# Minibinder variants against EthD

The target is the EthD protein from Actinomycetes.

Target sequence: MYQLTAVYAHPADPESFVAHYRDTHAKIAAQLPGAAFYDWHVCETLDGSTPPFFLAAVIGWESKDVAIASLGSDVGQRAVADLANFADAGCEMQFGEVTVEVPRP

Starting binder sequence: SESEEEELERLAARFTEEEKDFVLLAILEMARFLARGGGKNRPEALRIYRELRERVRRRGSPQLYFFLRRFGPFFLRQFYSPEEVAELVRED

A model of the two together, with the target as the first chain:
């Protein structure tokens, strides 16, 4: 299992960011070929402080090869292109091999 | 016709491990640039594309040329018109 982890910085307009992410970006990314899982959440703190990141997302594939084919596809290109439409504050992204301790349902 | 997914899987199967890392890093670099408001910085986008093209050329890998021909024009299209991109990618 090979995973991309993405964390987004705090945007100037949080409501606009989430609306675009939910209604456009996530819809594109959910169609990534070969994706075994895709999840995202708006970050929060338990004390009302500003969290270090605004939104976090993870996408996993069975292998690095599947990830390359997925991200290289027309859908993958559309997902990458869409970042310019909402992610103006920056996004940290890292790949990694996944060690599965508890399988997803 | 062959599906896009089947074509891309065959391409990925022909990469060395180093070439796989190169491709994923190139995608990340483009994605990070786009996520920083890069849609307004056309000169830097062109520099990023030209640097990628030179890195592919120096390796001389036919498989990486296929990657470049797919991702280069796509990346530039976020900043340039179709006509401008056609001209920019024609420059060797």
């Amino acid at each position: 299992m090979y995973q991309l982890t993405a964390v987004y910085a705090h945007p100037a307009d949080p409501e606009s960011f989430v609306a675009h992410y939910r209604d456009t970006h996530a819809k594109i990314a959910a169609q990534l070929p070969g994706a075994a899982f895709y999840d995202w959440h708006v970050c929060e703190t338990l004390d009302g402080s500003t969290p270090p990141f605004f939104l976090a997302a993870v996408i996993g594939w069975e292998s690095k090869d599947v990830a390359i084919a997925s991200l290289g596809s027309d859908v993958g290109q559309r997902a990458v292109a869409d970042l310019a439409n909402f992610a103006d504050a920056g996004c940290e992204m890292q790949f990694g091999e996944v060690t599965v301790e508890v399988p997803r349902p | 016709s062959e599906s896009e997914e089947e074509e891309l899987e065959r391409l990925a199967a022909r990469f060395t491990e180093e070439e796989k890392d190169f491709v994923l890093l190139a995608i990340l670099e483009m994605a990070r640039f786009l996520a920083r408001g890069g849609g307004k910085n056309r000169p830097e986008a062109l520099r990023i594309y030209r640097e990628l093209r030179e890195r592919v050329r120096r390796r001389g890998s036919p498989q990486l040329y296929f990657f470049l021909r797919r991702f280069g024009p796509f990346f530039l299209r976020q900043f340039y018109s179709p006509e401008e991109v056609a001209e920019l990618v024609r420059e060797d």

All structures and outcomes here are computed, and none has been checked by experiment.

## 1. L8Y, L24V, Q78I

Together, L8Y, L24V and Q78I give a large predicted loss against the starting baseline. Binder L8 rests on target A69 and S73, binder L24 on target Y2, K64, I68 and F95, and binder Q78 on target A81. The variant has no reliable pose, so the damage cannot be traced to any one site.

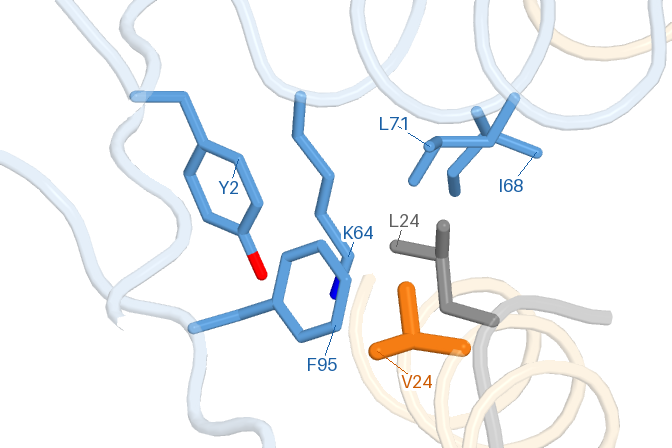
L24V near target Y2, K64, I68 and F95, with the old side chain gray, the new one orange and target residues blue. The close-ups each come from a single predicted structure, whose polar contacts are dashed; the text counts only contacts that most of the models share.

## 2. F15L, L24Y

With F15L and L24Y, predicted binding is much weaker. Binder L15 meets target I68, which the phenylalanine only grazes. Binder Y24 keeps the leucine's partners and hydrogen-bonds to the backbone of target K64, while binder F74 loses target V80. A bulky, polar ring may fit this mostly nonpolar site poorly despite the extra bond.

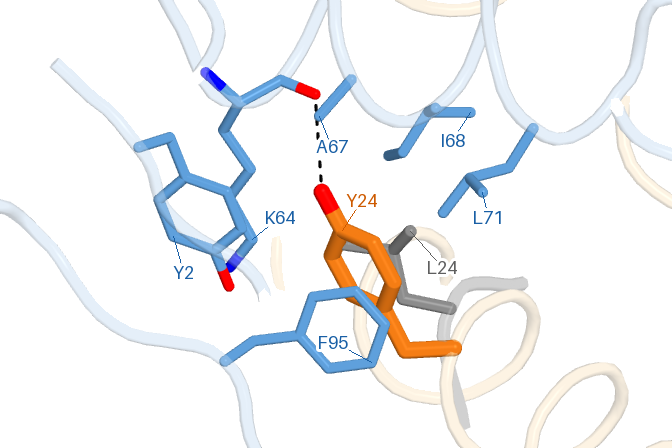
L24Y among target Y2, K64, I68 and F95.

## 3. E5R, E9D

The pair E5R and E9D ranks worse. Binder positions 5 and 9 still touch target P33 and A69, respectively, but nearby binder E4 loses its packing on target S73 and D74 and its hydrogen bond to the D74 backbone. The charge reversal or the shorter acid may shift the start of helix 1.

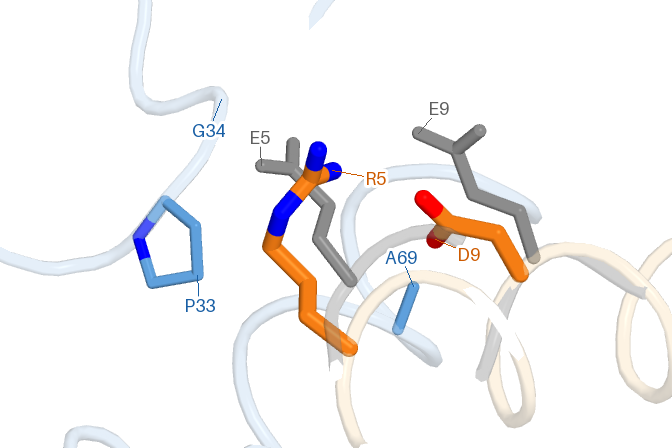
E5R and E9D beside target P33 and A69.

## 4. L24I, R70S, F71S

Combining L24I, R70S and F71S is predicted to impair binding severely. Binder I24 no longer reaches target Y2. Binder S70 hydrogen-bonds to target Q77 but gives up the arginine's salt bridge to target D74 and its bond to the G72 backbone. Binder S71 scarcely reaches the target, where phenylalanine covers G72 and Q77. The serines are probably too short to hold helix 4 in place.

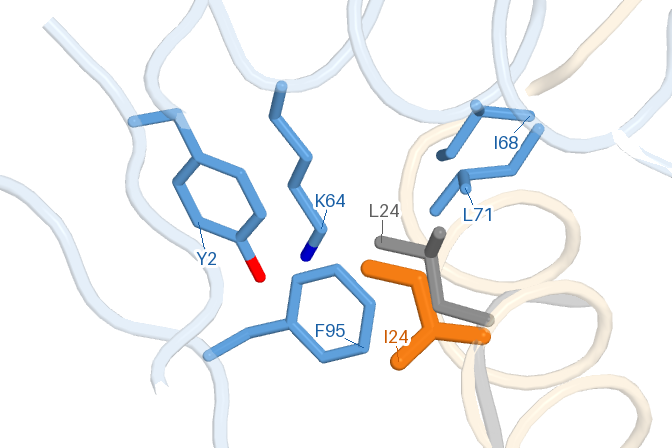
L24I with target Y2, K64, I68 and F95.

## 5. A31V, A35M

A31V with A35M brings a predicted loss. Binder V31 adds target V80 and L83 to its contact with M93. Binder M35 reaches target L83 and A87 and keeps C91, though the alanine's backbone hydrogen bond to target G90 disappears. Between them, binder L34 loses target V80 and A84, suggesting that this stretch of helix 2 becomes crowded.

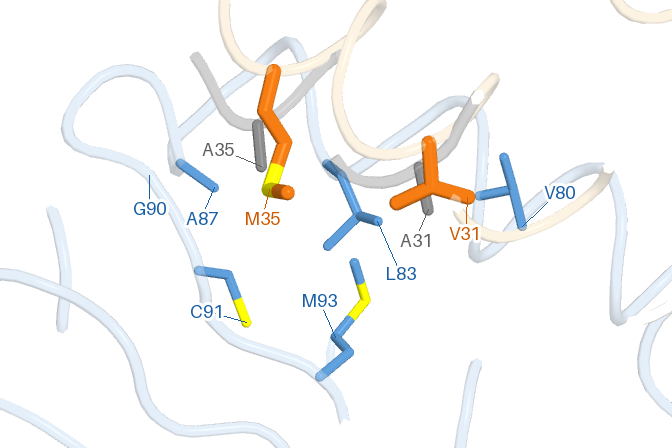
A31V and A35M facing target V80, L83, A87, C91 and M93.

## 6. A35R, F71I, F74L

The variant carrying A35R, F71I and F74L ranks worse. Binder R35 lies against target A87, G90 and C91, without the backbone hydrogen bond or an acidic partner. Binder I71 loses target Q77, and binder L74 trades target V80 and A81 for the polar S73 and D74. Poorer nonpolar burial is a plausible cause.

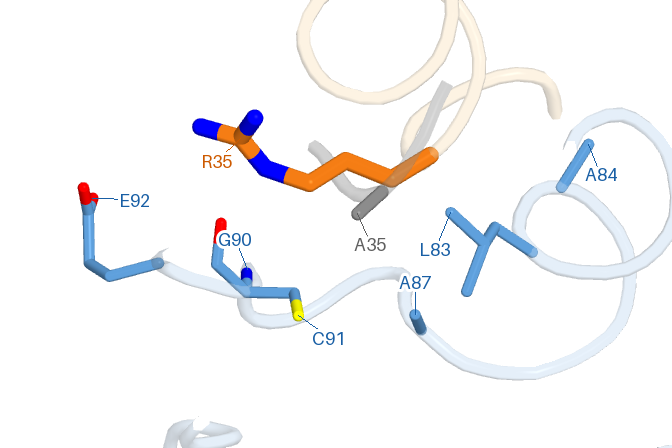
A35R near target A87, G90 and C91.

## 7. L24F, A35R

L24F plus A35R produces a large predicted loss. No dependable pose emerges to show new contacts. Phenylalanine may be too bulky for the leucine's place between target Y2, I68 and F95, but the arginine also appears in a losing variant and could contribute.

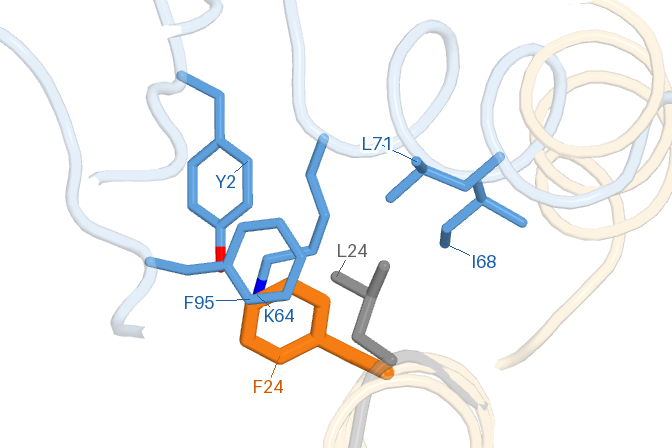
L24F, overlaid on the baseline pose, with target Y2, K64, I68 and F95.

## 8. L34W, F74S

Predicted binding is weaker with L34W and F74S. Binder W34 touches the same target residues as leucine, V80 and A84, so its bulk wins no new partner. Binder S74 hydrogen-bonds to target Q77 but leaves V80 and A81. The polar bond probably does not repay the lost aromatic packing.

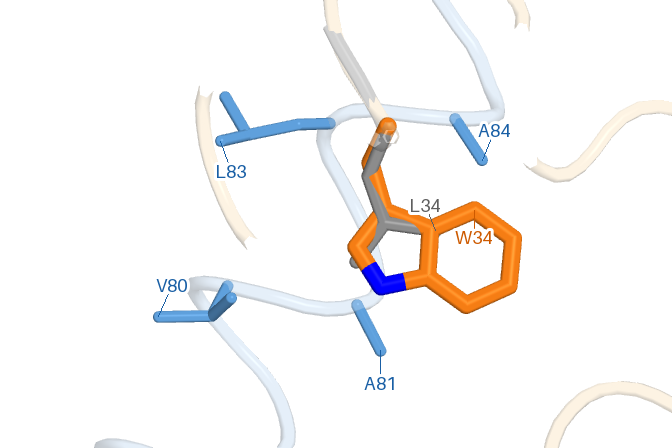
L34W against target V80 and A84.

## 9. A35L, R70E

A35L and R70E together rank far worse. The pose is too uncertain to read. In the baseline, binder R70 pairs with target D74, so glutamate would be expected to turn attraction into repulsion. A branched leucine might also sit poorly where binder A35 approaches target G90 and C91.

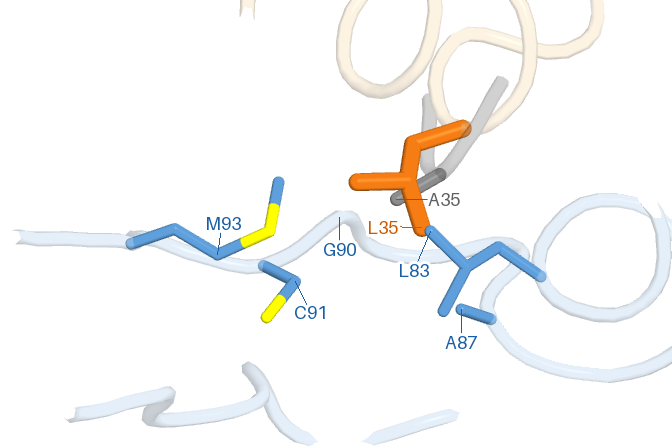
A35L near target L83, A87, G90 and C91.

## 10. E9L, A12V, F71M

The combination of E9L, A12V and F71M is predicted to improve binding. Binder L9 keeps target A69 and adds V66, while binder V12 adds target A69 to D65 and I68. Binder M71 retains target Q77 but not G72, and binder F67 gains target I68. Broader nonpolar coverage of this target helix, with one fewer acid near target D65, is a likely explanation, though no mutation is isolated. All three enter the baseline.

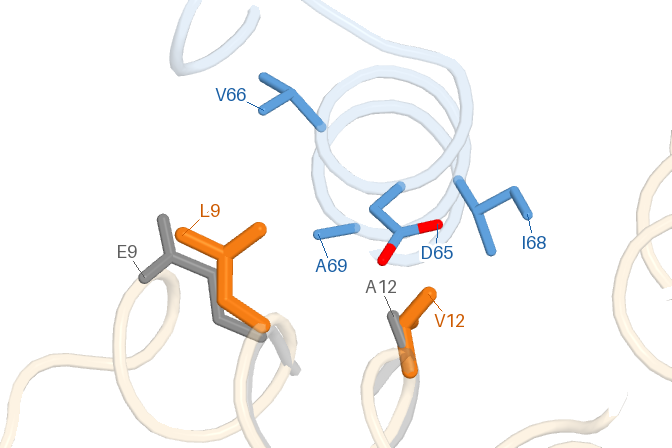
E9L and A12V along target D65, V66, I68 and A69.

## 11. L24F, G37K

Against the new baseline, L24F with G37K ranks far worse. Binder G37 is a loop residue that just brushes target A87 and D88. Lysine might pair with that acid, but there is no credible pose to show it. Losing glycine's flexibility could matter, and the recurrence of L24F again points toward a poor fit for a ring.

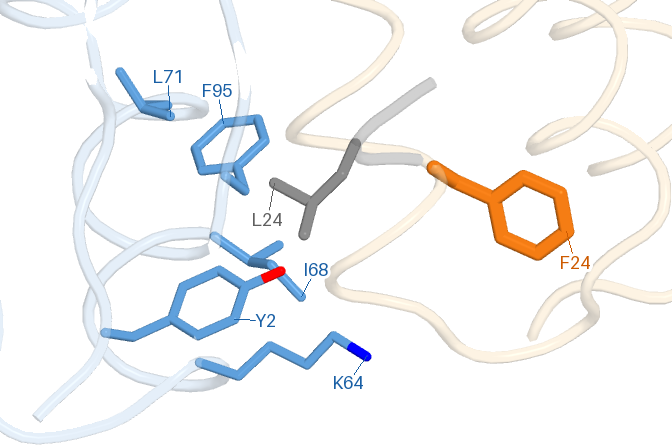
L24F, superimposed on the baseline pose, beside target Y2, I68 and F95.

## 12. R32E, R70S

R32E and R70S lead to a large predicted loss. In the baseline, binder R32 rests on target M93 and hydrogen-bonds to its backbone, while binder R70 bonds to the target G72 backbone and pairs with D74. The variant cannot be placed with confidence. Removing both arginines and adding an acid may be costly near target D74 and E92.

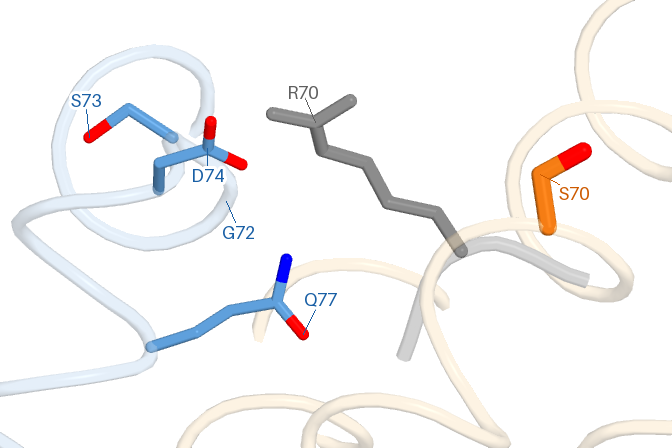
R70S, laid over the baseline pose, near target G72, D74 and Q77.

## 13. L34A, A35M

L34A with A35M yields a predicted gain. Binder A34 gives up target V80 but keeps A84. Binder M35 loses the backbone hydrogen bond to target G90 yet spreads across L83, A87, G90 and C91. The variant ranks better even though binder R32 leaves target M93.

The same methionine is part of a loss in variant 5, alongside binder V31 and L34. Smaller neighbors may give it room here, although the baselines also differ. Both mutations are carried forward.

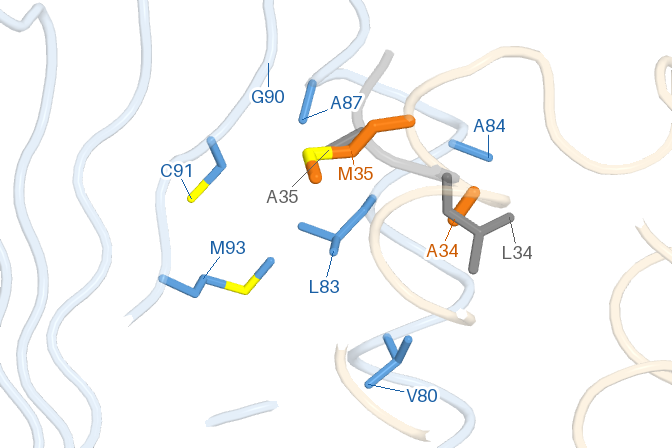
L34A and A35M with target L83, A84, A87, G90 and C91.

## 14. M30Q, Q78N

Predicted binding is far weaker with M30Q and Q78N. Binder M30 only skims target Q77 and V80, and Q30 gains a hydrogen bond to Q77. Binder N78, one carbon shorter than glutamine, loses target A81, and binder A34 comes away from target A84. The binder seems to loosen along this target helix.

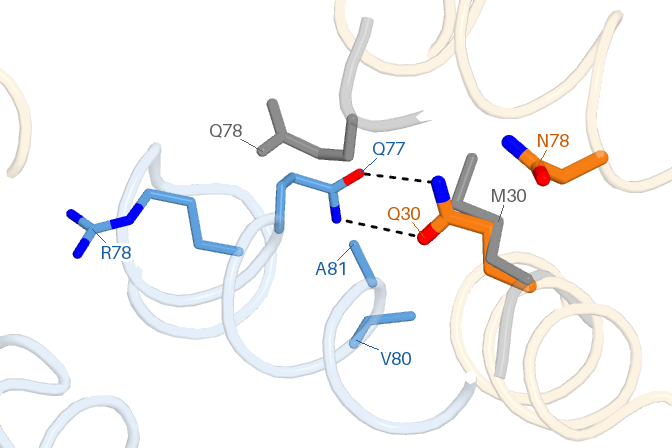
M30Q and Q78N near target Q77, V80 and A81.

## 15. E5Q, L28Q, P73Y

Introducing E5Q, L28Q and P73Y is predicted to impair binding. Binder Q5 adds target A69 to P33, and binder position 73 makes no lasting target contact with either residue. Binder Q28 keeps target F95 but swaps packing on M93 for a bond to its backbone, and binder A31 also loses M93. This nonpolar strand surface probably suits leucine better than an amide.

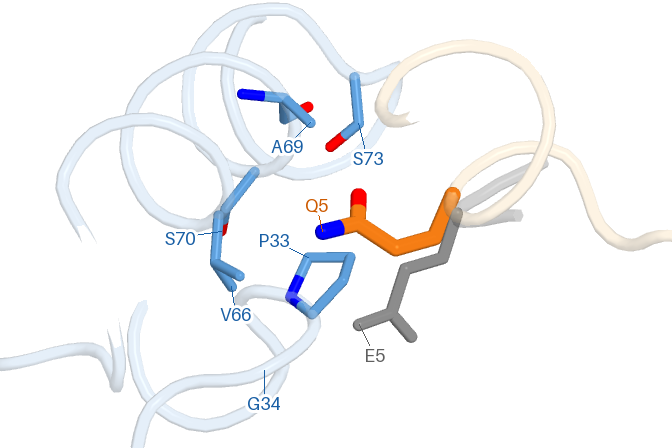
E5Q near target P33 and A69.

## 16. E5Q, Q78N

The E5Q and Q78N variant ranks far worse. Binder Q5 gains packing on target A69 and hydrogen bonds to the backbone of target V66 and S70. However, binder N78 again loses target A81, binder A34 loses target A84, and the salt bridge from binder R70 to target D74 breaks. The overlap with variant 14 casts suspicion on Q78N.

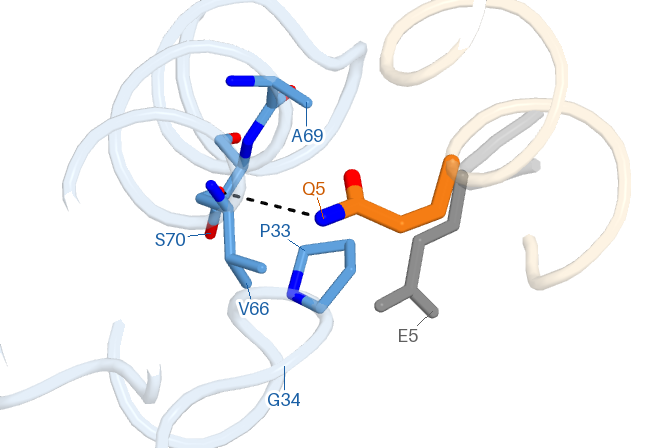
E5Q beside target P33, V66, A69 and S70.

## 17. M30Q, L52K, Q78N

M30Q, L52K and Q78N give a large predicted loss. Binder Q30 now lies against target V80, while binder position 52, in helix 3, has no steady contact before or after. The contacts with target A81 and A84 and the D74 salt bridge go as in variant 16. Every Q78N variant ranks far worse, which implicates the shorter side chain, though it is never tested alone.

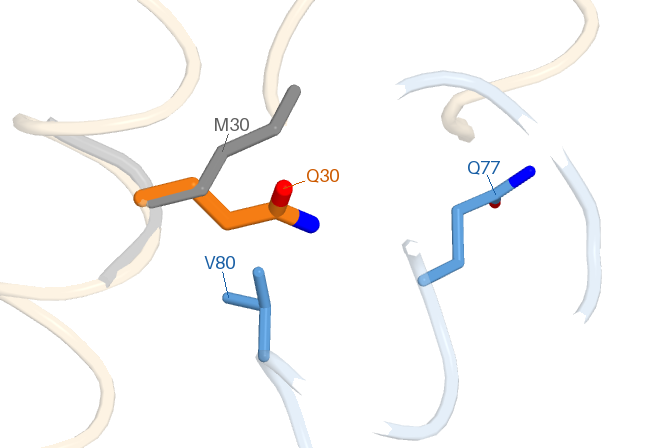
M30Q next to target Q77 and V80.

## What the target wants from a binder

The best design is variant 13, which carries E9L, A12V, L34A, A35M and F71M. It ranks far better than the start and has a confidently predicted interface.

Final binder sequence: SESEEEELLRLVARFTEEEKDFVLLAILEMARFAMRGGGKNRPEALRIYRELRERVRRRGSPQLYFFLRRMGPFFLRQFYSPEEVAELVRED

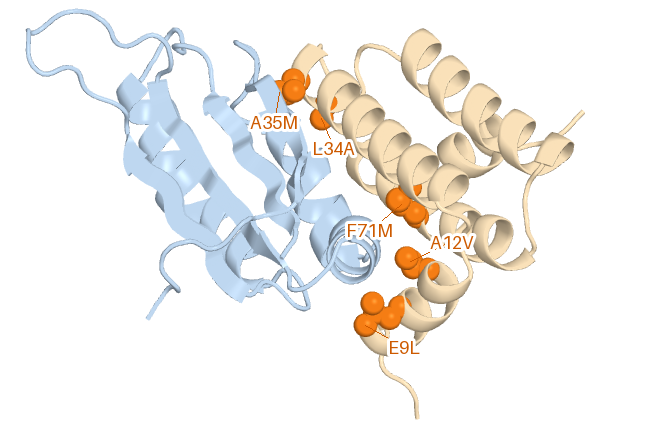
The final complex, with the target pale blue, the binder pale orange and side chains that differ from the start as orange spheres.

The predictions favor well-fitted nonpolar side chains across the target's helices and adjoining strands. On binder helix 1, L8, L9 and V12 cover the region around target V66, I68 and A69. On helix 2, leucines 24 and 28 cover target Y2, I68, M93 and F95. Small alanines at binder 31 and 34 accompany a long, flexible M35 that reaches target L83, A87 and C91. On helix 4, binder M71, F74, F75, Q78 and F79 line the target from G72 to A84.

The modelled interface also pairs charges: binder E17 and D21 with target K64, binder K20 with target D65, and binder R70 with target D74.

The predictions disfavor replacing binder L24, R70 or Q78, since every variant that does so ranks far worse, although always with other mutations present. They also argue against enlarging binder 31 and 35 together beside L34, and against trading nonpolar packing at binder 28, 71 or 74 for small or polar side chains, even where a hydrogen bond is gained.